# Shaping a minibinder against a PhnB-like protein

A proline in a target loop sits at the heart of this site, ringed by hydrophobic binder side chains, with a patch of beta strands alongside. The target is a PhnB-like domain-containing protein from Alcanivorax, and the binder is a 63-residue helical miniprotein. All structures and binding effects here are computed, not measured.

Target sequence: MSEVRLNPYLNFPGNCRDAFDFYAGVLQAEISFLITMGESPMANEVPAESHHHICHVCLEGEGIVLMGSDCPPETYEKPQGTIINVQAETTERAEAIFAALSDGGEIRMPMEETFWAKRFGMCIDRFGVPWMLNCDKPMP

Starting binder: SRLRLYWNYFQLVRGFLEKELGKEMADKLEEEIMKVENEKEFRALMKKIQKLIAERRKEREAQ

Predicted starting complex, target first:
């Protein structure tokens, strides 16, 4: 089996754990791997106050793989020009995920029917991560 | 599988381990990671690696 897999890798300025706990609930997915800086081989590369920061985390669910880490706050940059797309099978699921992701964040396009989708919406979540939700129209 | 996740993480940090401990030790640690069966064993290996790095750094400082 020849495989190339493509998964988002997200960086945070120290709150990666909170973000991934949030995503696990919203996406009904599990944190399958998590190691802090203090537990990692690089523990002595960072100050003690950063030992609780996430060195690497993986979130997994049906059709979902999302990875992330914390970086030094002074090197952190909010995501720009990149949006994570979530495809949902039903309008009910799309609405629920969008409502959860956008809560405490910013709605860029409200969740509505468009000419290409039964439901489409765009938001930036409370952690600064941009998302779009798609629920496709059925094929003719 | 969780074994795949431990393996993938080891590959992420392997370059750092080679720099700190040398290629021979990194190869040995890679063999050890392949035998890890659960989270408890994975974390024990991480602690072992931390100690190895600390010991090697102390040896370099003493020279």
């Amino acid at each position: 089996m020849s495989e190339v897999r493509l998964n988002p890798y997200l960086n945070f300025p120290g709150n990666c754990r909170d973000a991934f706990d949030f995503y696990a609930g919203v996406l009904q997915a599990e944190i399958s791997f998590l190691i802090t800086m203090g537990e990692s081989p690089m523990a002595n590369e960072v100050p003690a106050e950063s030992h609780h920061h996430i060195c690497h985390v993986c979130l997994e669910g049906e059709g979902i793989v999302l990875m992330g880490s914390d970086c030094p706050p002074e090197t952190y940059e909010k995501p720009q020009g990149t949006i994570i797309n979530v495809q949902a099978e039903t309008t009910e699921r799309a609405e629920a995920i969008f409502a959860a992701l956008s809560d405490g964040g910013e709605i860029r396009m409200p969740m509505e029917e468009t000419f290409w989708a039964k439901r489409f919406g765009m938001c930036i979540d409370r952690f600064g991560v941009p998302w779009m939700l798609n629920c496709d129209k059925p094929m003719p | 599988s969780r074994l795949r996740l431990y393996w993938n993480y080891f590959q992420l940090v392997r370059g750092f381990l080679e720099k700190e401990l040398g290629k021979e030790m990194a190869d040995k640690l890679e063999e050890e990671i392949m035998k890890v069966e659960n989270e408890k064993e994975f974390r024990a290996l991480m602690k072992k690696i931390q100690k190895l790095i600390a010991e090697r750094r102390k040896e370099r400082e003493a020279q």

Each design mutates the parent, meaning the best binder so far.

## 1. Positions 9, 13 and 43

We mutate tyrosine 9 to methionine, valine 13 to histidine and arginine 43 to histidine. Tyr9 nestles against target Phe33, Ile35, Pro41, Cys55 and His56, and Val13 against target Met42. Arg43 bonds to the target's Leu34 backbone and Glu39 carboxylate.

Should the binder carry these mutations, its predicted affinity falls sharply. No reliable bound arrangement emerges. Losing the well-connected ring is my main suspect.

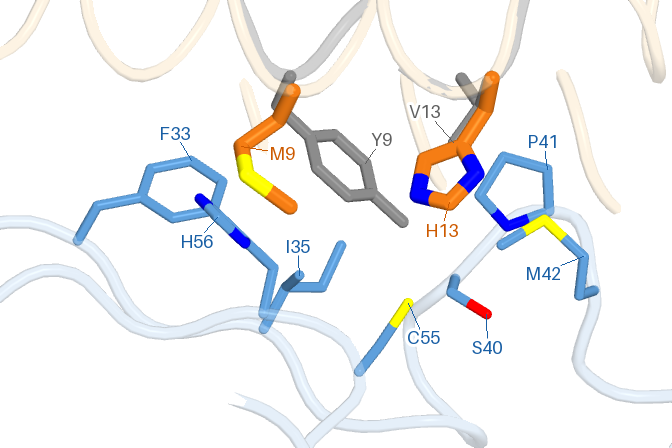
Tyrosine 9 to methionine and valine 13 to histidine on the parent's pose, with old side chains gray, new ones orange and target residues, including Phe33 and Met42, blue. These views use one predicted model apiece and draw its polar contacts as dashes; some don't hold up in repeat predictions, and the text doesn't count them.

## 2. Positions 6, 9 and 16

Tyrosine 6 goes to methionine, tyrosine 9 to leucine and phenylalanine 16 to tryptophan. Flanking the central Tyr9, Tyr6 touches target Phe33, and Phe16 touches target Pro41, Met42 and Glu45.

Following these mutations, the complex shows severely impaired predicted binding. The binder again cannot be placed with confidence, perhaps because three aromatic contacts change shape at once.

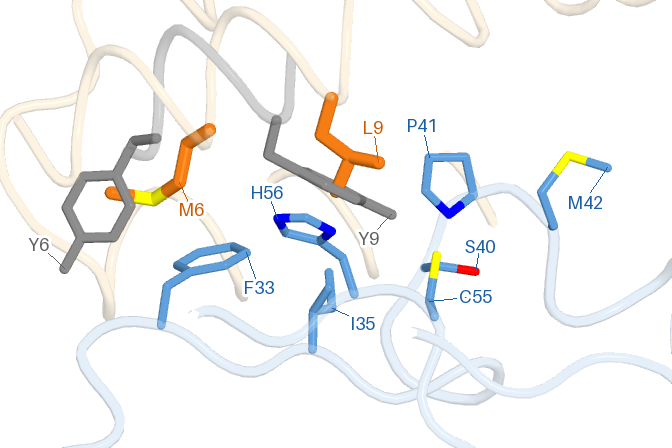
Tyrosine 9 to leucine and tyrosine 6 to methionine near target Phe33 and Ile35.

## 3. Positions 5, 9 and 57

Leucine 5 goes to histidine, the central tyrosine 9 to phenylalanine and arginine 57 to glutamine. Leu5 rests on target Ser32, Phe33 and Cys58, while Arg57 salt-bridges target Glu45.

Here's what the trio does: it raises predicted affinity, making this the parent. His5 retains the packing and adds hydrogen bonds to target Ser32 and Glu60. Phe9 keeps the tyrosine's neighbours, and Gln57 hydrogen-bonds target Glu45. Histidine plausibly suits its partly polar surroundings, but no mutation can claim sole credit.

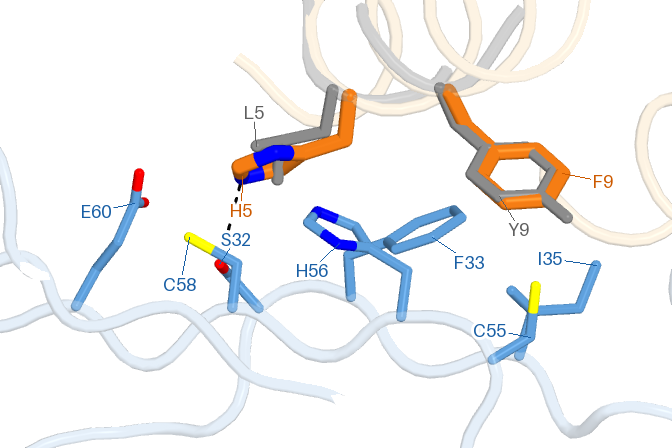
Tyrosine 9 to phenylalanine and leucine 5 to histidine beside target Ser32, Phe33 and Glu60.

## 4. Positions 5 and 13

Histidine 5, bonded to target Ser32 and Glu60, reverts to leucine, and valine 13, against target Met42, goes to tryptophan.

If these go ahead, the parent is expected to remain much the better binder. Leu5 loses the hydrogen bonds and target Cys58. Trp13 reaches target Pro41 and Cys55, but binder Leu12 and Leu17 lose contact, suggesting that the indole props the helix away.

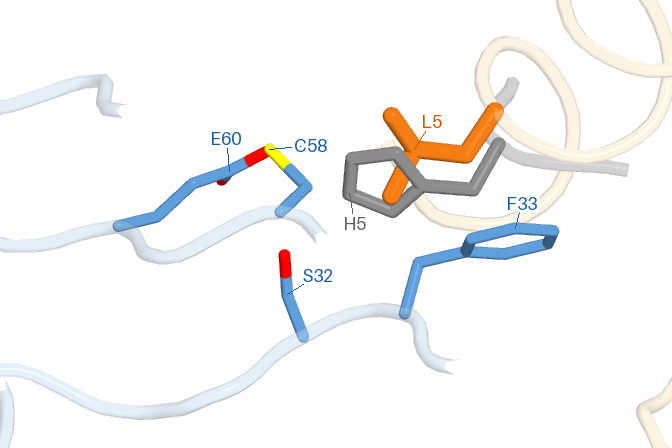
Histidine 5 to leucine beside target Ser32, Cys58 and Glu60.

## 5. Positions 8, 43 and 55

Asparagine 8 goes to aspartate, arginine 43 to leucine and glutamate 55 to lysine. Only Arg43 has steady partners, target Leu34 and Glu39.

Against the parent, this design likely wins on predicted binding, and all three mutations carry forward. Leu43 simply leans on target Glu39, and the other two make no lasting contact. Arginine's polar bonds seem dispensable, though the contacts don't explain the gain.

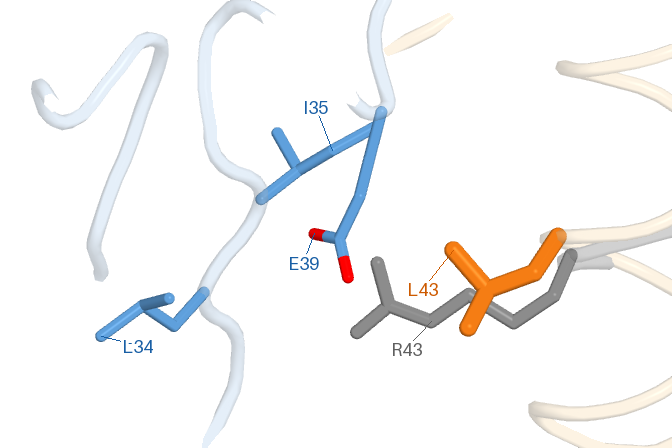
Arginine 43 to leucine beside target Leu34 and Glu39.

## 6. Positions 16, 43 and 50

Phenylalanine 16 goes to tyrosine, leucine 43 to histidine and glutamine 50 to tyrosine. All touch the stretch around target Pro41, where Gln50 hydrogen-bonds the backbone of target Gly38, Glu39 and Ser40.

Should the binder take these on, computed affinity drops steeply. Tyr16 bonds to target Glu45 but leaves Pro41, His43 stays on target Glu39, and Tyr50 shifts to target Ala43 and Asn44. The likely cost is losing the glutamine amide's grip on the backbone.

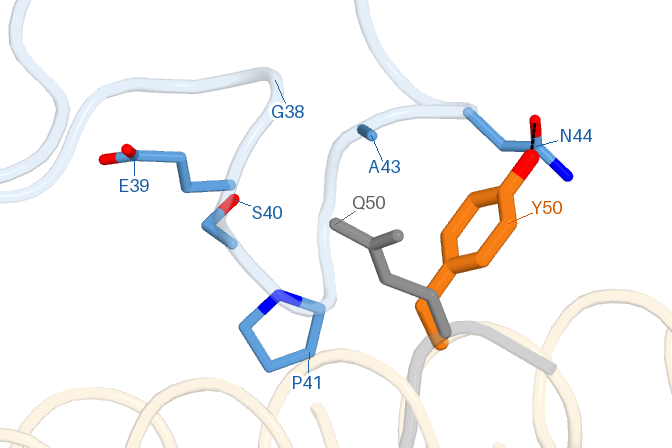
Glutamine 50 to tyrosine near target Gly38, Glu39, Ser40 and Asn44.

## 7. Positions 17 and 49

Leucine 17 and isoleucine 49, both touching target Pro41, each go to phenylalanine.

Following the swap, modelled binding is greatly weakened. Both rings still meet the proline, and binder Gln50 now does too. Crowding is possible, but the contacts alone don't account for the loss.

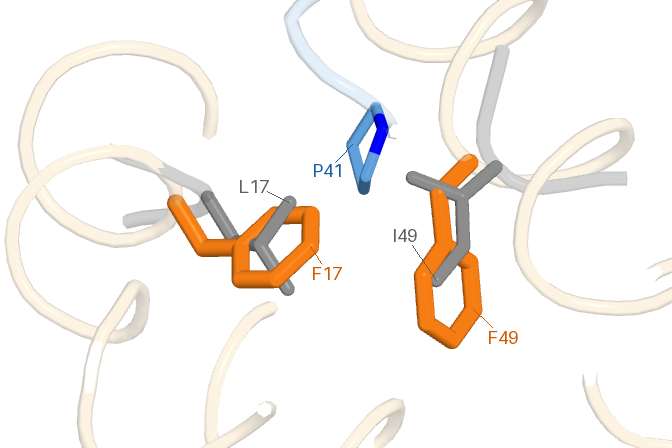
Leucine 17 and isoleucine 49 to phenylalanine around target Pro41.

## 8. Positions 6 and 53

Tyrosine 6, against target Phe33, goes to valine, and isoleucine 53, against target Pro41, to phenylalanine.

Here's what the pair does: it lowers predicted affinity substantially. Val6 only grazes target Phe33. Phe53 holds the proline, but binder Phe16 and Leu17 let go of it, as though the larger ring displaces them.

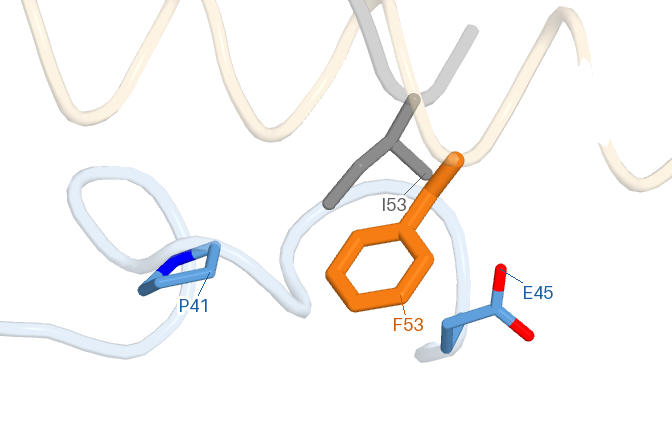
Isoleucine 53 to phenylalanine near target Pro41 and Glu45.

## 9. Positions 12 and 26

Leucine 12, lying on target His56, goes to methionine, and alanine 26, without a steady target partner, to threonine.

With these in place, the parent is outperformed in predicted binding, and this design replaces it. Met12 keeps the same partner, and Thr26 gains none. Flexible methionine may fit the imidazole better, though the contacts don't show why.

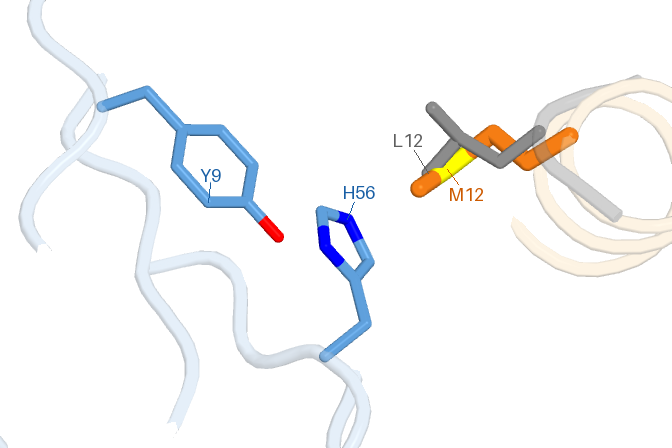
Leucine 12 to methionine beside target Tyr9 and His56.

## 10. Positions 16 and 61

Phenylalanine 16, spanning target Pro41, Met42 and Glu45, goes to tyrosine, and glutamate 61, off the interface, to alanine.

Against the parent, this likely ties on computed binding, so the parent stays. Tyr16 keeps the packing and hydrogen-bonds target Glu45, perhaps only repaying the cost of displacing water.

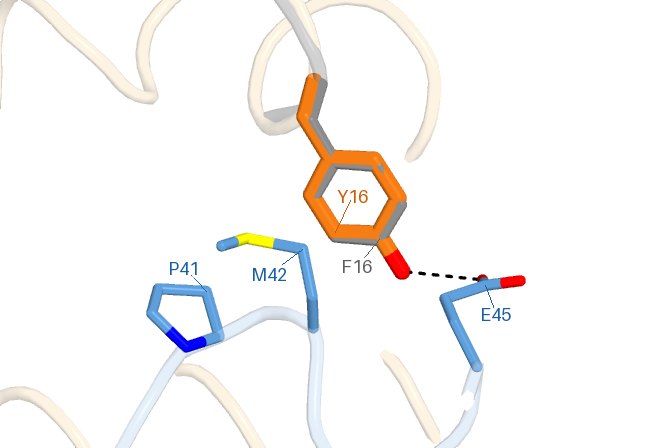
Phenylalanine 16 to tyrosine beside target Pro41, Met42 and Glu45.

## 11. Positions 2, 9 and 39

Arginine 2 goes to alanine, phenylalanine 9 to asparagine and glutamate 39 to tryptophan. Arg2 bonds to the target's Ser32 backbone, Phe9 bridges the strands and proline, and binder Glu39 brushes target Leu34.

Should the binder carry all three, predicted affinity plunges. No convincing complex forms, most plausibly because a small polar amide cannot replace the central ring.

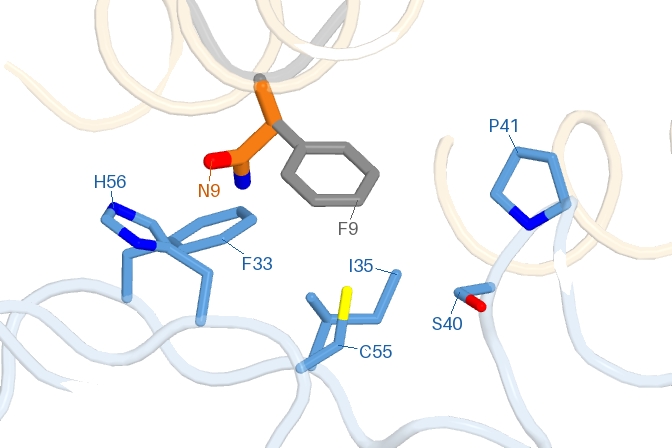
Phenylalanine 9 to asparagine on the parent's pose, near target Phe33, Ile35 and Pro41.

## 12. Positions 6 and 42

Tyrosine 6 goes to phenylalanine and phenylalanine 42 to methionine. Both old rings touch target Phe33, and Phe42 also meets target Ile35.

Following these mutations, the complex shows weaker predicted binding. Both replacements keep their partners, but binder Gln50 loses its bond to the target's Glu39 backbone. Altered packing may shift the third helix.

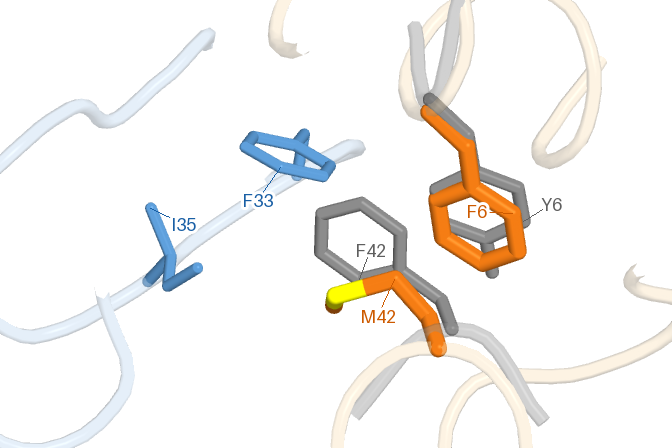
Phenylalanine 42 to methionine and tyrosine 6 to phenylalanine beside target Phe33 and Ile35.

## 13. Positions 16, 41 and 58

Phenylalanine 16 to tyrosine now accompanies glutamate 41 to glutamine and lysine 58 to alanine. Only Phe16 steadily touches the target, around the proline.

Here's what they do: they leave expected affinity about level, and none is kept. Tyr16 again bonds to target Glu45, while Gln41 and Ala58 stay uninvolved.

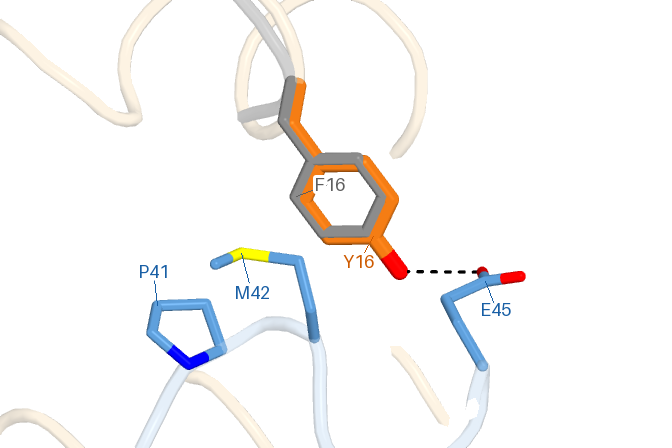
Phenylalanine 16 to tyrosine with target Pro41, Met42 and Glu45.

## 14. Positions 16 and 58

This design has just phenylalanine 16 to tyrosine, beside the target proline, and lysine 58 to alanine, off the interface.

If these go ahead, the parent is roughly matched in predicted binding, and it remains. Tyr16 behaves as before, so the glutamine in design 13 apparently matters little.

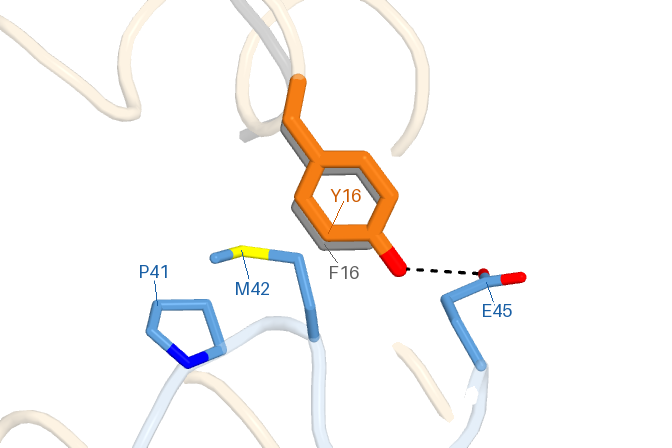
Phenylalanine 16 to tyrosine near target Met42 and Glu45.

## 15. Positions 8, 42 and 57

Aspartate 8 goes to glycine, phenylalanine 42 to tryptophan and glutamine 57 to methionine. Asp8 skims target Arg5, Phe42 covers target Phe33 and Ile35, and Gln57 bonds to target Glu45.

Against the parent, this likely loses heavily on modelled binding. Trp42 keeps both partners, Gly8 has none, and Met57 trades the hydrogen bond for a glancing contact with target Asn44. That loss, the indole's bulk or glycine's poor helix propensity could each contribute.

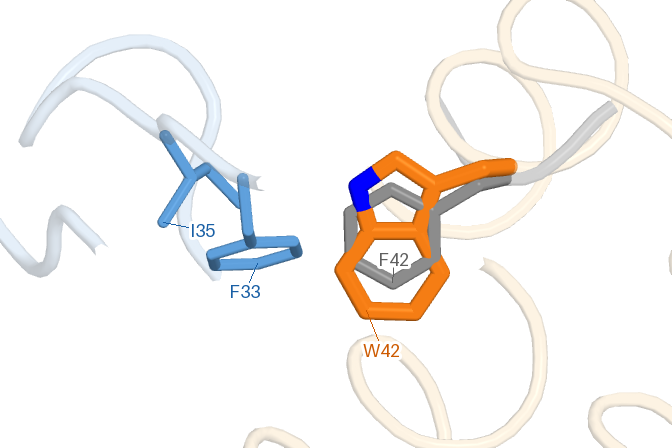
Phenylalanine 42 to tryptophan beside target Phe33 and Ile35.

## 16. Positions 2, 16 and 37

Arginine 2 goes to lysine, phenylalanine 16 to tyrosine and glutamate 37 to arginine. Arg2 holds the target's Ser32 backbone, Phe16 borders the proline, and Glu37 lies in a loop without steady target contact.

Should the binder carry these, predicted affinity holds about steady, and the parent stays. Lys2 loses the backbone bond while Tyr16 gains its usual one. Either both are minor or they cancel.

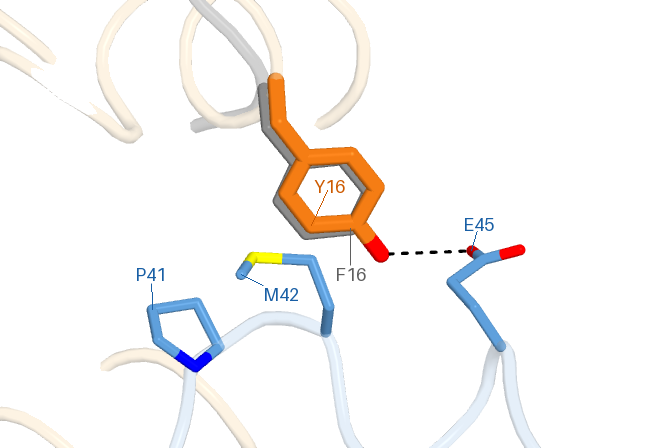
Phenylalanine 16 to tyrosine alongside target Pro41 and Glu45.

## 17. Positions 9, 42 and 50

Phenylalanine 9 goes to lysine, phenylalanine 42 to valine and glutamine 50 to isoleucine. Both rings press on target Phe33 and Ile35, and Gln50 holds the target backbone before the proline.

Following these mutations, computed binding is far poorer, with no dependable docking. Putting charge in a hydrophobic patch while removing packing and hydrogen bonds probably explains it.

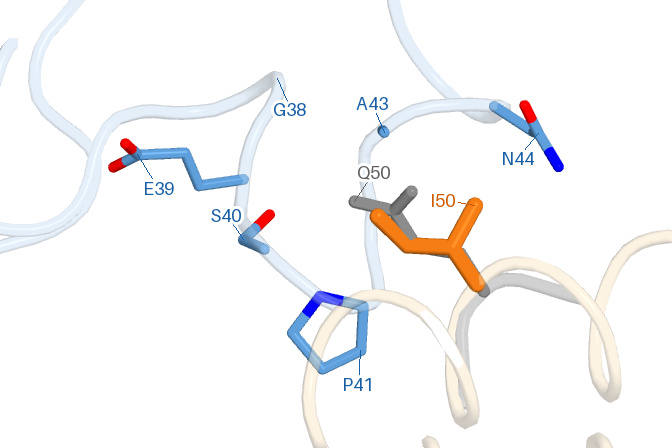
Glutamine 50 to isoleucine on the parent's pose, near target Gly38, Glu39 and Ser40.

## 18. Positions 4, 16 and 43

Arginine 4 goes to lysine, phenylalanine 16 to valine and leucine 43 to lysine. Arg4 sits near the like-charged target Arg5, Phe16 spans target Pro41, Met42 and Glu45, and Leu43 touches target Glu39.

Here's what this set does: it lowers predicted affinity. Lys4 keeps the like-charge pairing, Lys43 salt-bridges target Glu39, and Val16 reaches only target Met42. Lost ring packing may outweigh the new bridge.

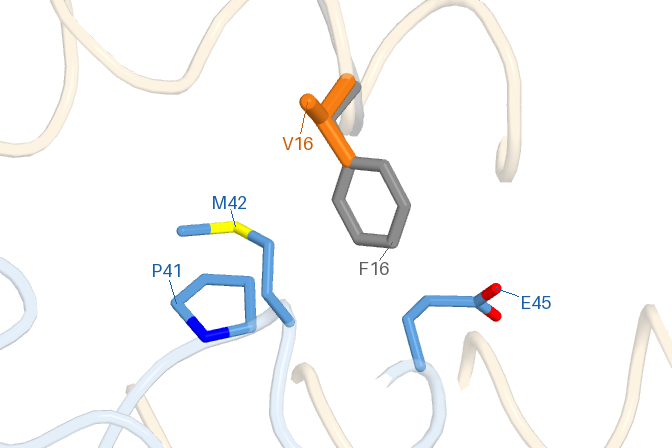
Phenylalanine 16 to valine near target Pro41, Met42 and Glu45.

## What the target wants

Design 9 is the best overall, predicted to bind far better than the start, with a confidently modelled interface. It carries His5, Asp8, Phe9, Met12, Thr26, Leu43, Lys55 and Gln57.

Final binder: SRLRHYWDFFQMVRGFLEKELGKEMTDKLEEEIMKVENEKEFLALMKKIQKLIAKRQKEREAQ

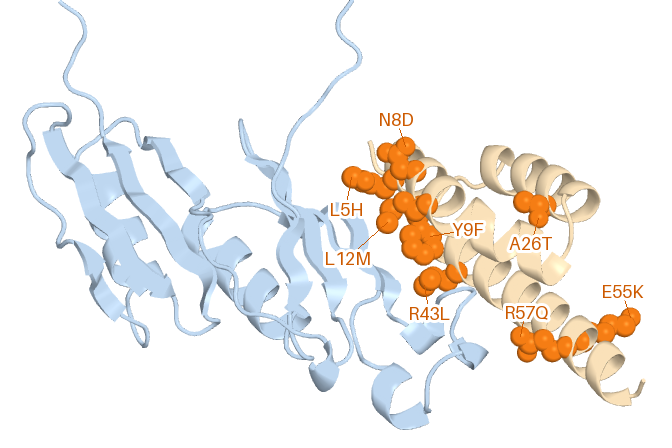
The final complex, target pale blue and binder pale orange, with side chains changed from the start as orange spheres.

The predictions favor an aromatic centre: binder Phe9 between the strands and target Pro41, supported by Tyr6 and Phe42 on target Phe33. Around the proline they favor the binder's aliphatic Leu17, Ile49 and Ile53, beside the untested Met46, with either phenylalanine or tyrosine at 16. Binder Gln50 supplies backbone hydrogen bonds, and His5 combines packing with a bond to target Ser32. His5, Met12, Leu43 and Gln57 all belong to favored combinations, although their individual contributions are unresolved.

The same predictions argue against designs that remove the ring at 9, replace the amide at 50, shrink 6 or 16 to valine, or put bulky aromatics at 13, 17, 49 or 53. Overall, they appear to reward a close fit more than extra bonds to the target's Glu39 and Glu45 carboxylates.